The target is a bacterial DUF2442 domain-containing protein, or possibly one domain of it, and the binder is a 122-residue nanobody.

Target sequence: MRTHKVLNITNTKLLDGYRIALSFDDGHQQIVDFTPFLSSSHHPCVRAYLDPSLFAQFDLRHGELVWGDFDLCFPIMDLYNNTLLHDGERLAVA

Starting nanobody: QVQLQESGGGLVQAGGSLRLSCAVSGSISSIASLDWYRQAPGKQRELVASLLLGGLTYYADSVKGRFTITRDNAKNTVYLQMNSLKPEDTAVYYCHAEVPRGRYSYEADDYWGQGTQVTVSS

Folding the sequences together gives this model.
Amino acid sequence: MRTHKVLNITNTKLLDGYRIALSFDDGHQQIVDFTPFLSSSHHPCVRAYLDPSLFAQFDLRHGELVWGDFDLCFPIMDLYNNTLLHDGERLAVA
Amino acid sequence: QVQLQESGGGLVQAGGSLRLSCAVSGSISSIASLDWYRQAPGKQRELVASLLLGGLTYYADSVKGRFTITRDNAKNTVYLQMNSLKPEDTAVYYCHAEVPRGRYSYEADDYWGQGTQVTVSS
């Protein structure tokens, strides 16, 4: 069992398109492009975030990146590694 | 409080180079990113390049491979090296700083310079 230290996002910056720069409390930084995830989804509630104004309304809550009232959020390690799609892994929609 | 002052704009021929400077003063340690934006007449202001505190850089597709953002910490100055300039790069270029309001909040204060005009003639 690994240690229970929680990894947190400490800063977000909306870039252009559907790209967000993320800083993590361990000093790691990542640019995540949400375009492939949003455009490949079959869920209308996910595809709604292709509206740039809605996409821009993300929030940080307790070190996690969320949209809406948790309508769209991602496991932190998928953001950390920029691995939002693939291998049967599905992101939870709250 | 952060103050930003741009310099280095001017008239340059297409294919030429220009280096913009942005002098940064005030609460510099609170800055999470330093950026260049530009605004052409009749268009919306657009991101050109970003430099995050940790050193990660980002460039808009239209300038990749031609522009380079760098920082000189000793001089508290951010540079935008612009090579292979095109008439489409003509705009007012703005230095920008983002200062987070809290560790768990997406809210940040935006600080802008006054802008410097870059004009690229054909």
């Amino acid at each position: 069992m690994r240690t229970h230290k929680v990894l947190n996002i400490t800063n977000t910056k909306l870039l252009d398109g559907y790209r967000i720069a993320l800083s993590f409390d361990d000093g790691h930084q990542q640019i995540v492009d949400f375009t492939p995830f949003l455009s490949s989804s079959h869920h209308p509630c996910v595809r709604a975030y292709l509206d740039p104004s809605l996409f821009a309304q993300f929030d940080l809550r307790h070190g996690e990146l969320v949209w809406g009232d948790f309508d769209l959020c991602f496991p932190i390690m998928d953001l950390y590694n920029n691995t939002l799609l693939h291998d049967g892994e599905r992101l939870a929609v709250a | 409080q952060v103050q930003l002052q741009e310099s280095g704009g001017g008239l340059v021929q297409a294919g030429g180079s220009l280096r913009l400077s942005c002098a940064v003063s005030g609460s510099i340690s609170s800055i999470a990113s330093l950026d260049w934006y530009r605004q052409a007449p009749g268009k919306q202001r657009e991101l050109v390049a970003s430099l995050l505190l940790g050193g990660l850089t980002y460039y808009a597709d239209s300038v990749k491979g031609r522009f380079t953002i760098t920082r000189d910490n000793a001089k508290n100055t951010v540079y935008l090296q612009m090579n292979s300039l095109k008439p489409e790069d003509t705009a007012v270029y703005y230095c920008h700083a983002e200062v987070p309001r809290g560790r768990y909040s997406y809210e940040a204060d935006d600080y802008w310079g006054q802008g410097t005009q870059v004009t690229v003639s054909s």

The site lies on β-strands and includes target Asn11, Lys13, Leu15, Arg19, Gln29 and Ile31. Numbering is sequential along each chain, not by an antibody scheme, and all substitutions are in the binder. The structures and outcomes described here are model predictions, untested by experiment.

## Candidate 1: D35G, L56M

D35G and L56M were evaluated together, and the verdict was a large predicted loss against the starting design. No reliable pose emerged. In CDR1, Asp35 had formed a salt bridge with target Lys13, which glycine cannot do. In CDR2, Leu56 had lain against target Gln29, Gln30 and Ile31, with a backbone hydrogen bond to Gln29. Either change could have been responsible.

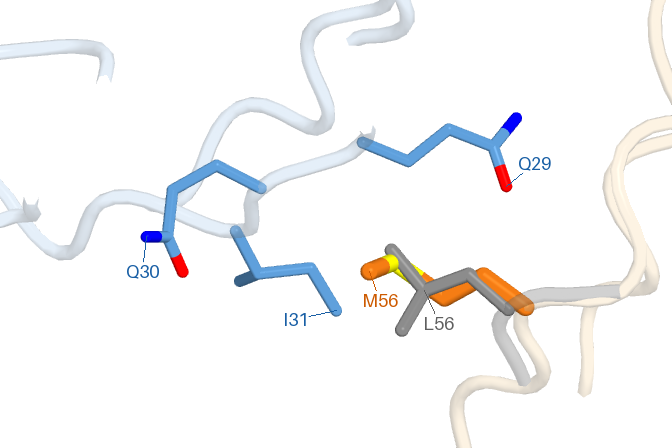
L56M beside target Gln29, Gln30 and Ile31, with the old side chain gray, the new one orange and target residues blue. Dashes in these pictures mark polar contacts in a single prediction; the description keeps to bonds found in a majority of the models.

## Candidate 2: D35Y, Y58E

D35Y and Y58E, placed in the starting design, shifted predicted binding sharply downward and left the pose uncertain. Position 35 again lost its charge. CDR2 Tyr58 had covered target Leu15, Asp16, Arg19 and Ile31, hydrogen-bonding to Asp16 and Arg19. Glutamate probably suits this partly hydrophobic patch less well than a ring does.

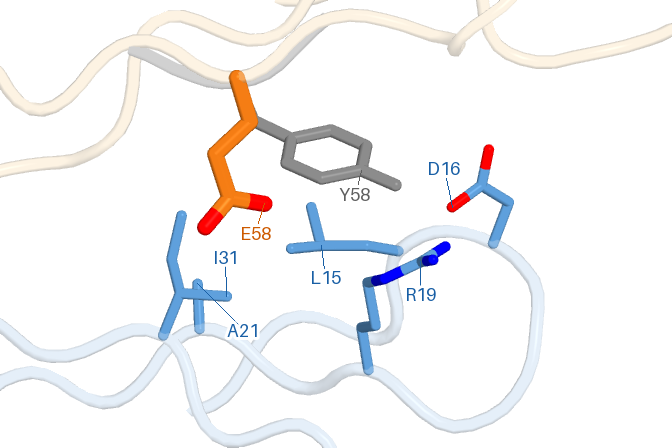
Y58E, overlaid on the earlier pose, with target Leu15, Asp16, Arg19 and Ile31.

## Candidate 3: A32H, E98D, P100S

Taken together, A32H, E98D and P100S appeared to favor binding in the model, and this candidate became the current lead. In CDR1, His32 packed against target Asn11, which alanine had only grazed. In CDR3, Asp98 kept the salt bridge to target Lys13, Ser100 made marginal contact, and Tyr106 left target Asp59. The added packing may have helped, but no substitution was isolated.

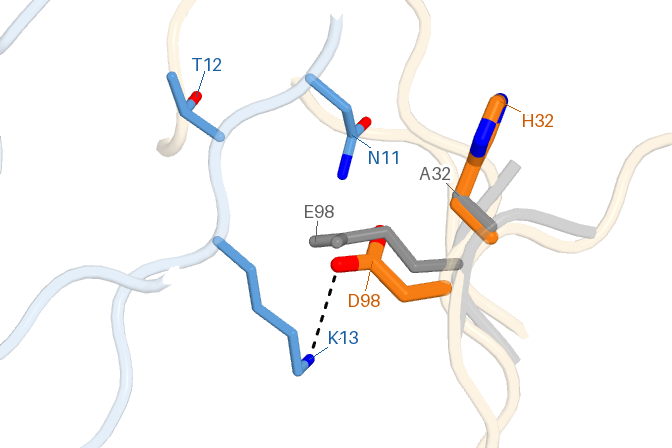
E98D and A32H near target Asn11, Thr12 and Lys13.

## Candidate 4: Y106H, A108K

The Y106H, A108K variant was predicted to be an improved binder and became the current lead. CDR3 Ala108 had no stable contact, whereas the longer lysine hydrogen-bonded to the backbone of target Thr12. Position 106 exchanged packing against target Gln57 for a glancing contact with Asp59. The new hydrogen bond was a plausible, though unproven, source of the gain.

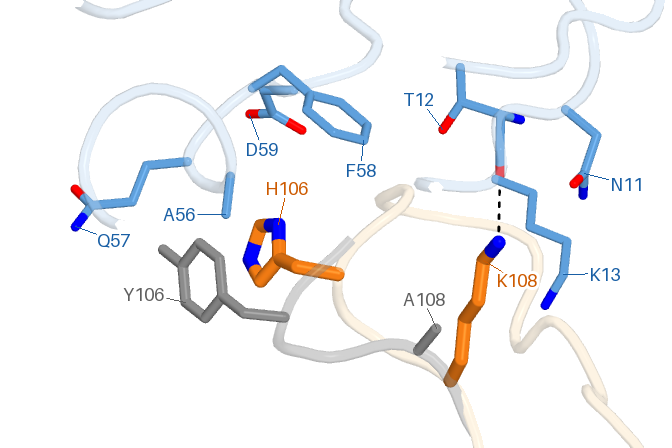
Y106H and A108K with target Thr12, Gln57, Asp59 and their neighbors.

## Candidate 5: S33E, D98N

Next came S33E and D98N, which hurt predicted binding relative to the current lead. Neutral Asn98 reduced the salt bridge with target Lys13 to a hydrogen bond. CDR1 Glu33 still lay against Lys13 but hydrogen-bonded to target Asn11 instead, while binder His32 lost its own bond to Asn11. Weaker coordination of the lysine was a likely cause.

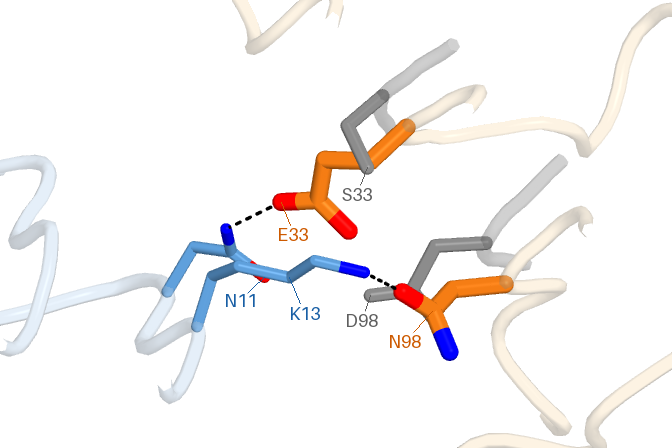
S33E and D98N beside target Asn11 and Lys13.

## Candidate 6: S50Y, L52V

In the S50Y, L52V variant, predicted recognition of the target was far poorer than in the current lead, and no dependable pose was found. CDR2 Ser50 had sat at the edge of target Lys13 and Leu15, where tyrosine may not fit. Valine may also have been too short to replace Leu52 against target Ala21 and Gln29.

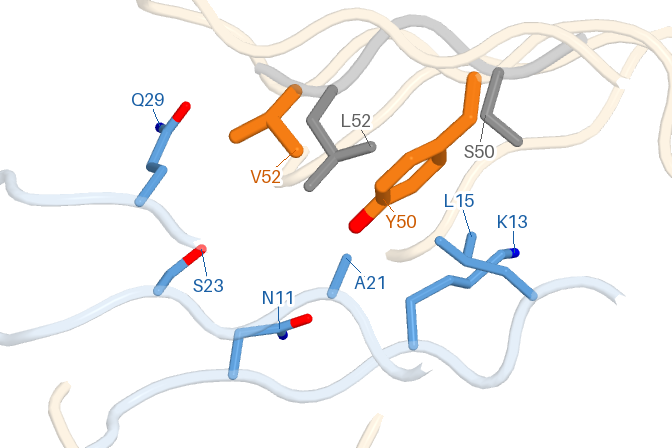
S50Y and L52V with target Lys13, Leu15, Ala21 and Gln29.

## Candidate 7: L52H, S105V

For L52H with S105V, the verdict was a large predicted loss. His52 contacted target Lys13 in place of Ala21 and Gln29. In CDR3, Ser105 had hydrogen-bonded to target Thr12 and touched target Phe58, whereas valine, lacking a hydroxyl, rested on target Leu60. Either exchange may have been costly.

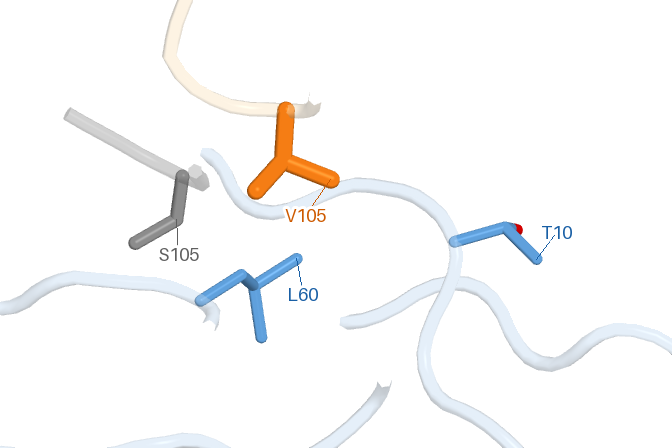
S105V near target Thr10 and Leu60, with the old binder overlaid on the new pose.

## Candidate 8: Y58F, D98E

Placed in the current lead, Y58F and D98E shifted predicted binding favorably, and both were carried forward. Binder Phe58 covered the same patch as tyrosine without the hydrogen bonds to target Asp16 and Arg19, suggesting that the ring mattered more than the hydroxyl. The restored, longer Glu98 added packing to its salt bridge with target Lys13. In CDR3, Arg103 also gained contact with target Thr10, and Tyr104 with target Asn8 and Ile9.

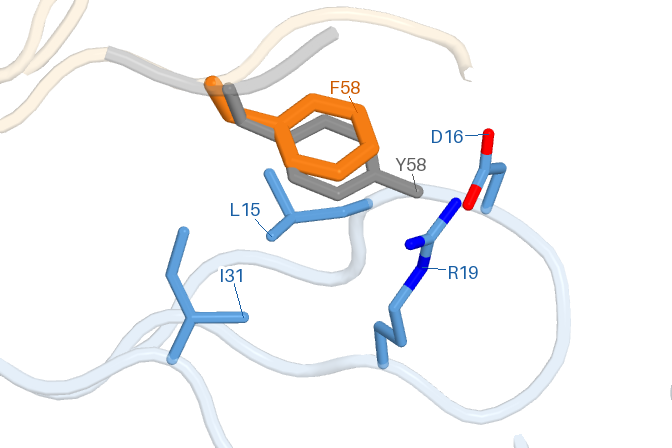
Y58F against target Leu15, Asp16, Arg19 and Ile31.

## Candidate 9: G54E, T57D, K108R

As a set, G54E, T57D and K108R appeared to disfavor binding strongly in the model. In CDR2, Glu54 gained a hydrogen bond to target Ser23, while Asp57 lost threonine's faint contact with target Ile31. Arg108 preserved the bond to the target Thr12 backbone. Binder Ser100, Arg103 and Tyr104 lost contacts, but the local changes did not clearly explain so large a drop.

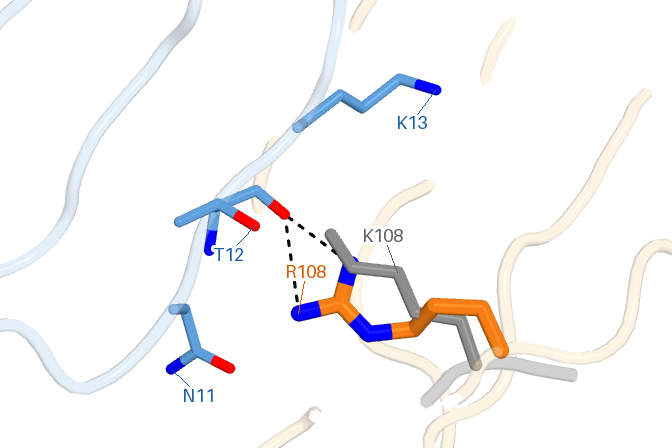
K108R beside target Asn11, Thr12 and Lys13.

## Candidate 10: F58Y, H106Y

The F58Y, H106Y variant behaved as a weaker predicted binder than the current lead. Tyr58 regained its hydrogen bonds to target Asp16 and Arg19. However, Tyr106 lay on target Leu60 and lacked histidine's hydrogen bond to Asp59, and the contacts that binder Arg103 and Tyr104 had gained in candidate 8 disappeared. Any benefit from the hydroxyl at 58 apparently failed to offset these changes.

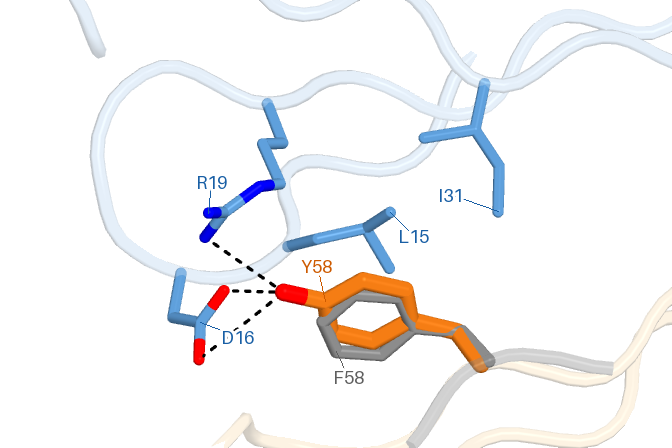
F58Y against target Leu15, Asp16, Arg19 and Ile31.

## Candidate 11: S33W, L52Q, L53W

S33W, L52Q and L53W came next and greatly hurt predicted binding. Trp33 packed against target Lys13 and Ala21 and bonded to Asn11, but lost serine's hydrogen bond to Lys13. Gln52 added hydrogen bonds to target Ser23 and Gln29, while Trp53 found no lasting partner. Binder Tyr104 lost its backbone pairing with target Thr10. The added bulk may have disturbed the fit despite the new bonds.

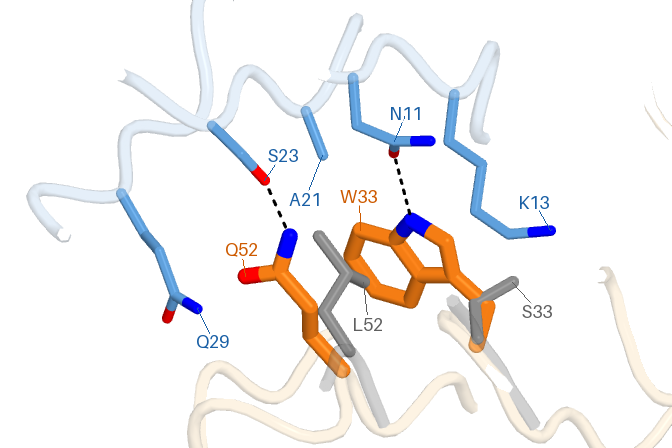
L52Q and S33W with target Asn11, Lys13, Ala21, Ser23 and Gln29.

## Candidate 12: L52Y, Y104E

With L52Y and Y104E, predicted recognition was far poorer than in the current lead, and the pose changed. Tyr52 contacted target Asn11 and Lys13 instead of Gln29. Position 104 gave up packing and backbone pairing along target Asn8 to Thr10. Its glutamate formed a salt bridge with target Arg61 but lay near the like-charged Asp59, a probable penalty.

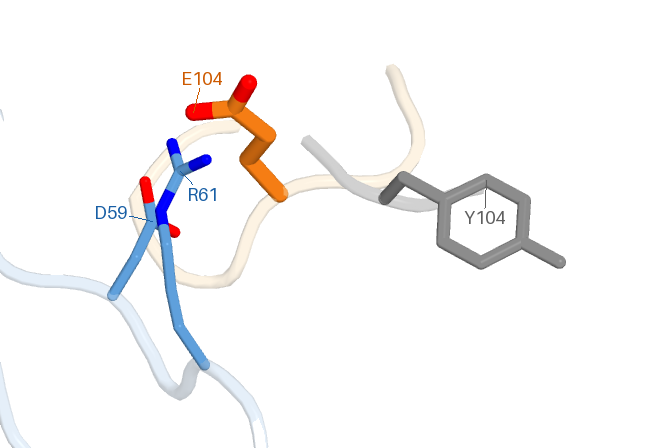
Y104E near target Asp59 and Arg61, with the old binder overlaid on the new pose.

## Candidate 13: L53Q, L56Y, H106I

The verdict on L53Q, L56Y and H106I was a large predicted loss. Gln53 gained a hydrogen bond to target Ser23, but Tyr56 only brushed target Gln29, losing leucine's backbone bond and its packing against Ile31. Ile106 touched target Phe58 and Asp59 without histidine's hydrogen bond, and binder Ser33 lost its bond to target Lys13. The ring at 56 may have been too large to seat against the strand.

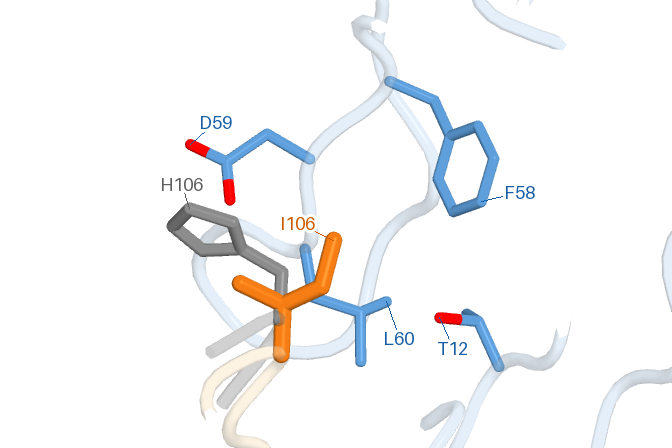
H106I with target Phe58, Asp59 and Leu60.

## Candidate 14: D35R, S105T

Introduced into the current lead, D35R and S105T shifted predicted binding steeply downward, with no reliable pose. Ser105 had made only slight contact with target Leu60, and threonine was a conservative replacement. The likelier cause was Arg35, which put a positive charge where aspartate had paired with target Lys13.

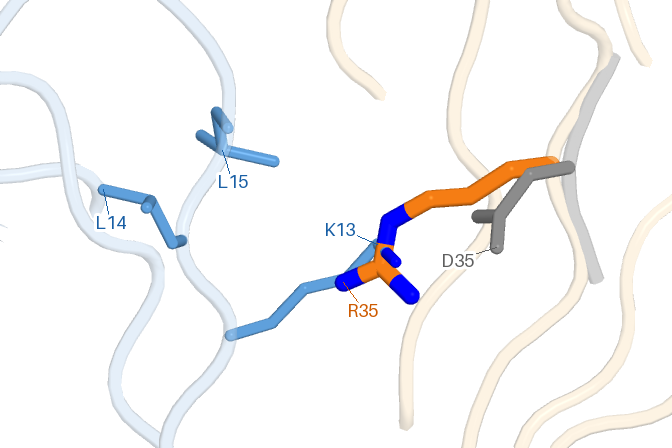
D35R, overlaid on the earlier pose, with target Lys13, Leu14 and Leu15.

## Candidate 15: H32L, Y104F

Together, H32L and Y104F appeared to favor binding in the model, and this candidate became the current lead. Leu32 only grazed target Asn11, against which histidine had packed, and Phe104 kept none of tyrosine's contacts with target Asn8 to Thr10. Binder Ser100 and Arg103 also lost contacts, although Leu52 gained packing against target Lys13. The contacts did not explain the improvement.

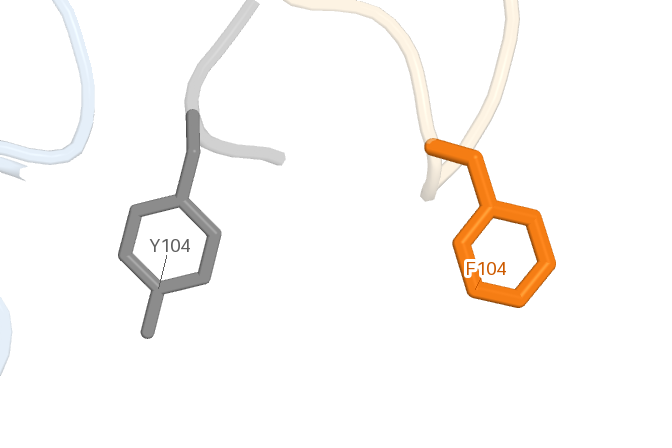
Y104F, with the old binder overlaid on the new pose and no target residue close enough to be drawn.

## Candidate 16: D35Q, K108Y

The D35Q, K108Y variant was predicted to be a severely compromised binder and could not be placed with confidence. Glutamine removed the charge that had paired with target Lys13. Tyrosine replaced the amine of Lys108, a residue that had hydrogen-bonded to target Asn11 and the Thr12 backbone. Both changes may have contributed.

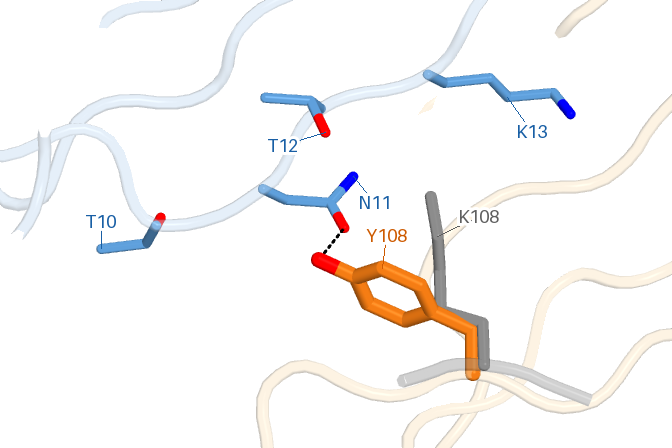
K108Y beside target Asn11, Thr12 and Lys13.

## Final design and target preferences

Candidate 15 was the best overall, with a confidently modelled interface and far better predicted binding than the starting design. Its net substitutions were A32L, Y58F, P100S, Y104F, Y106H and A108K.

Final nanobody: QVQLQESGGGLVQAGGSLRLSCAVSGSISSILSLDWYRQAPGKQRELVASLLLGGLTFYADSVKGRFTITRDNAKNTVYLQMNSLKPEDTAVYYCHAEVSRGRFSHEKDDYWGQGTQVTVSS

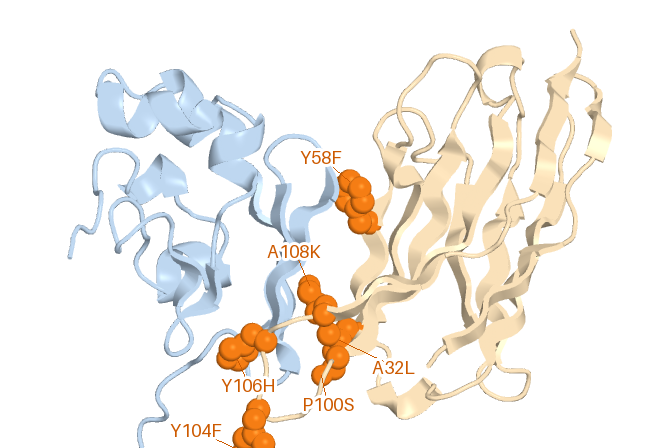
The final complex, with the target pale blue, the binder pale orange and side chains that differ from the start as orange spheres.

Because substitutions were always combined, preferences at single positions remain inferences. The predictions favored acidic side chains around target Lys13, from binder Asp35 and Glu98, with a small hydrogen-bonding serine at 33. They favored hydrophobic cover beside this cluster: framework Leu47 on target Leu15, a phenyl ring at 58 over target Leu15, Asp16, Arg19 and Ile31, Leu52 against target Lys13, and Leu56 against target Gln29 and Ile31.

Polar contacts completed the modelled interface. The backbones of binder Leu53 and Leu56 bonded to target Gln29, framework Asp61 paired with target Arg19, and binder Lys108 bonded to target Asn11 and the Thr12 backbone. Histidine at 106, finally resting on target Leu60, was retained over tyrosine and isoleucine.

The predictions argued most clearly against replacing binder Asp35, since every such candidate lost a reliable pose. All candidates replacing Leu52 or Leu56 also fared far worse, as did those with bulky rings at 33 or 50. Extra hydrogen bonds to target Ser23 never rescued a candidate, so the predictions favored preserving the charge pairing at target Lys13 and the neighboring packing over adding peripheral polar contacts.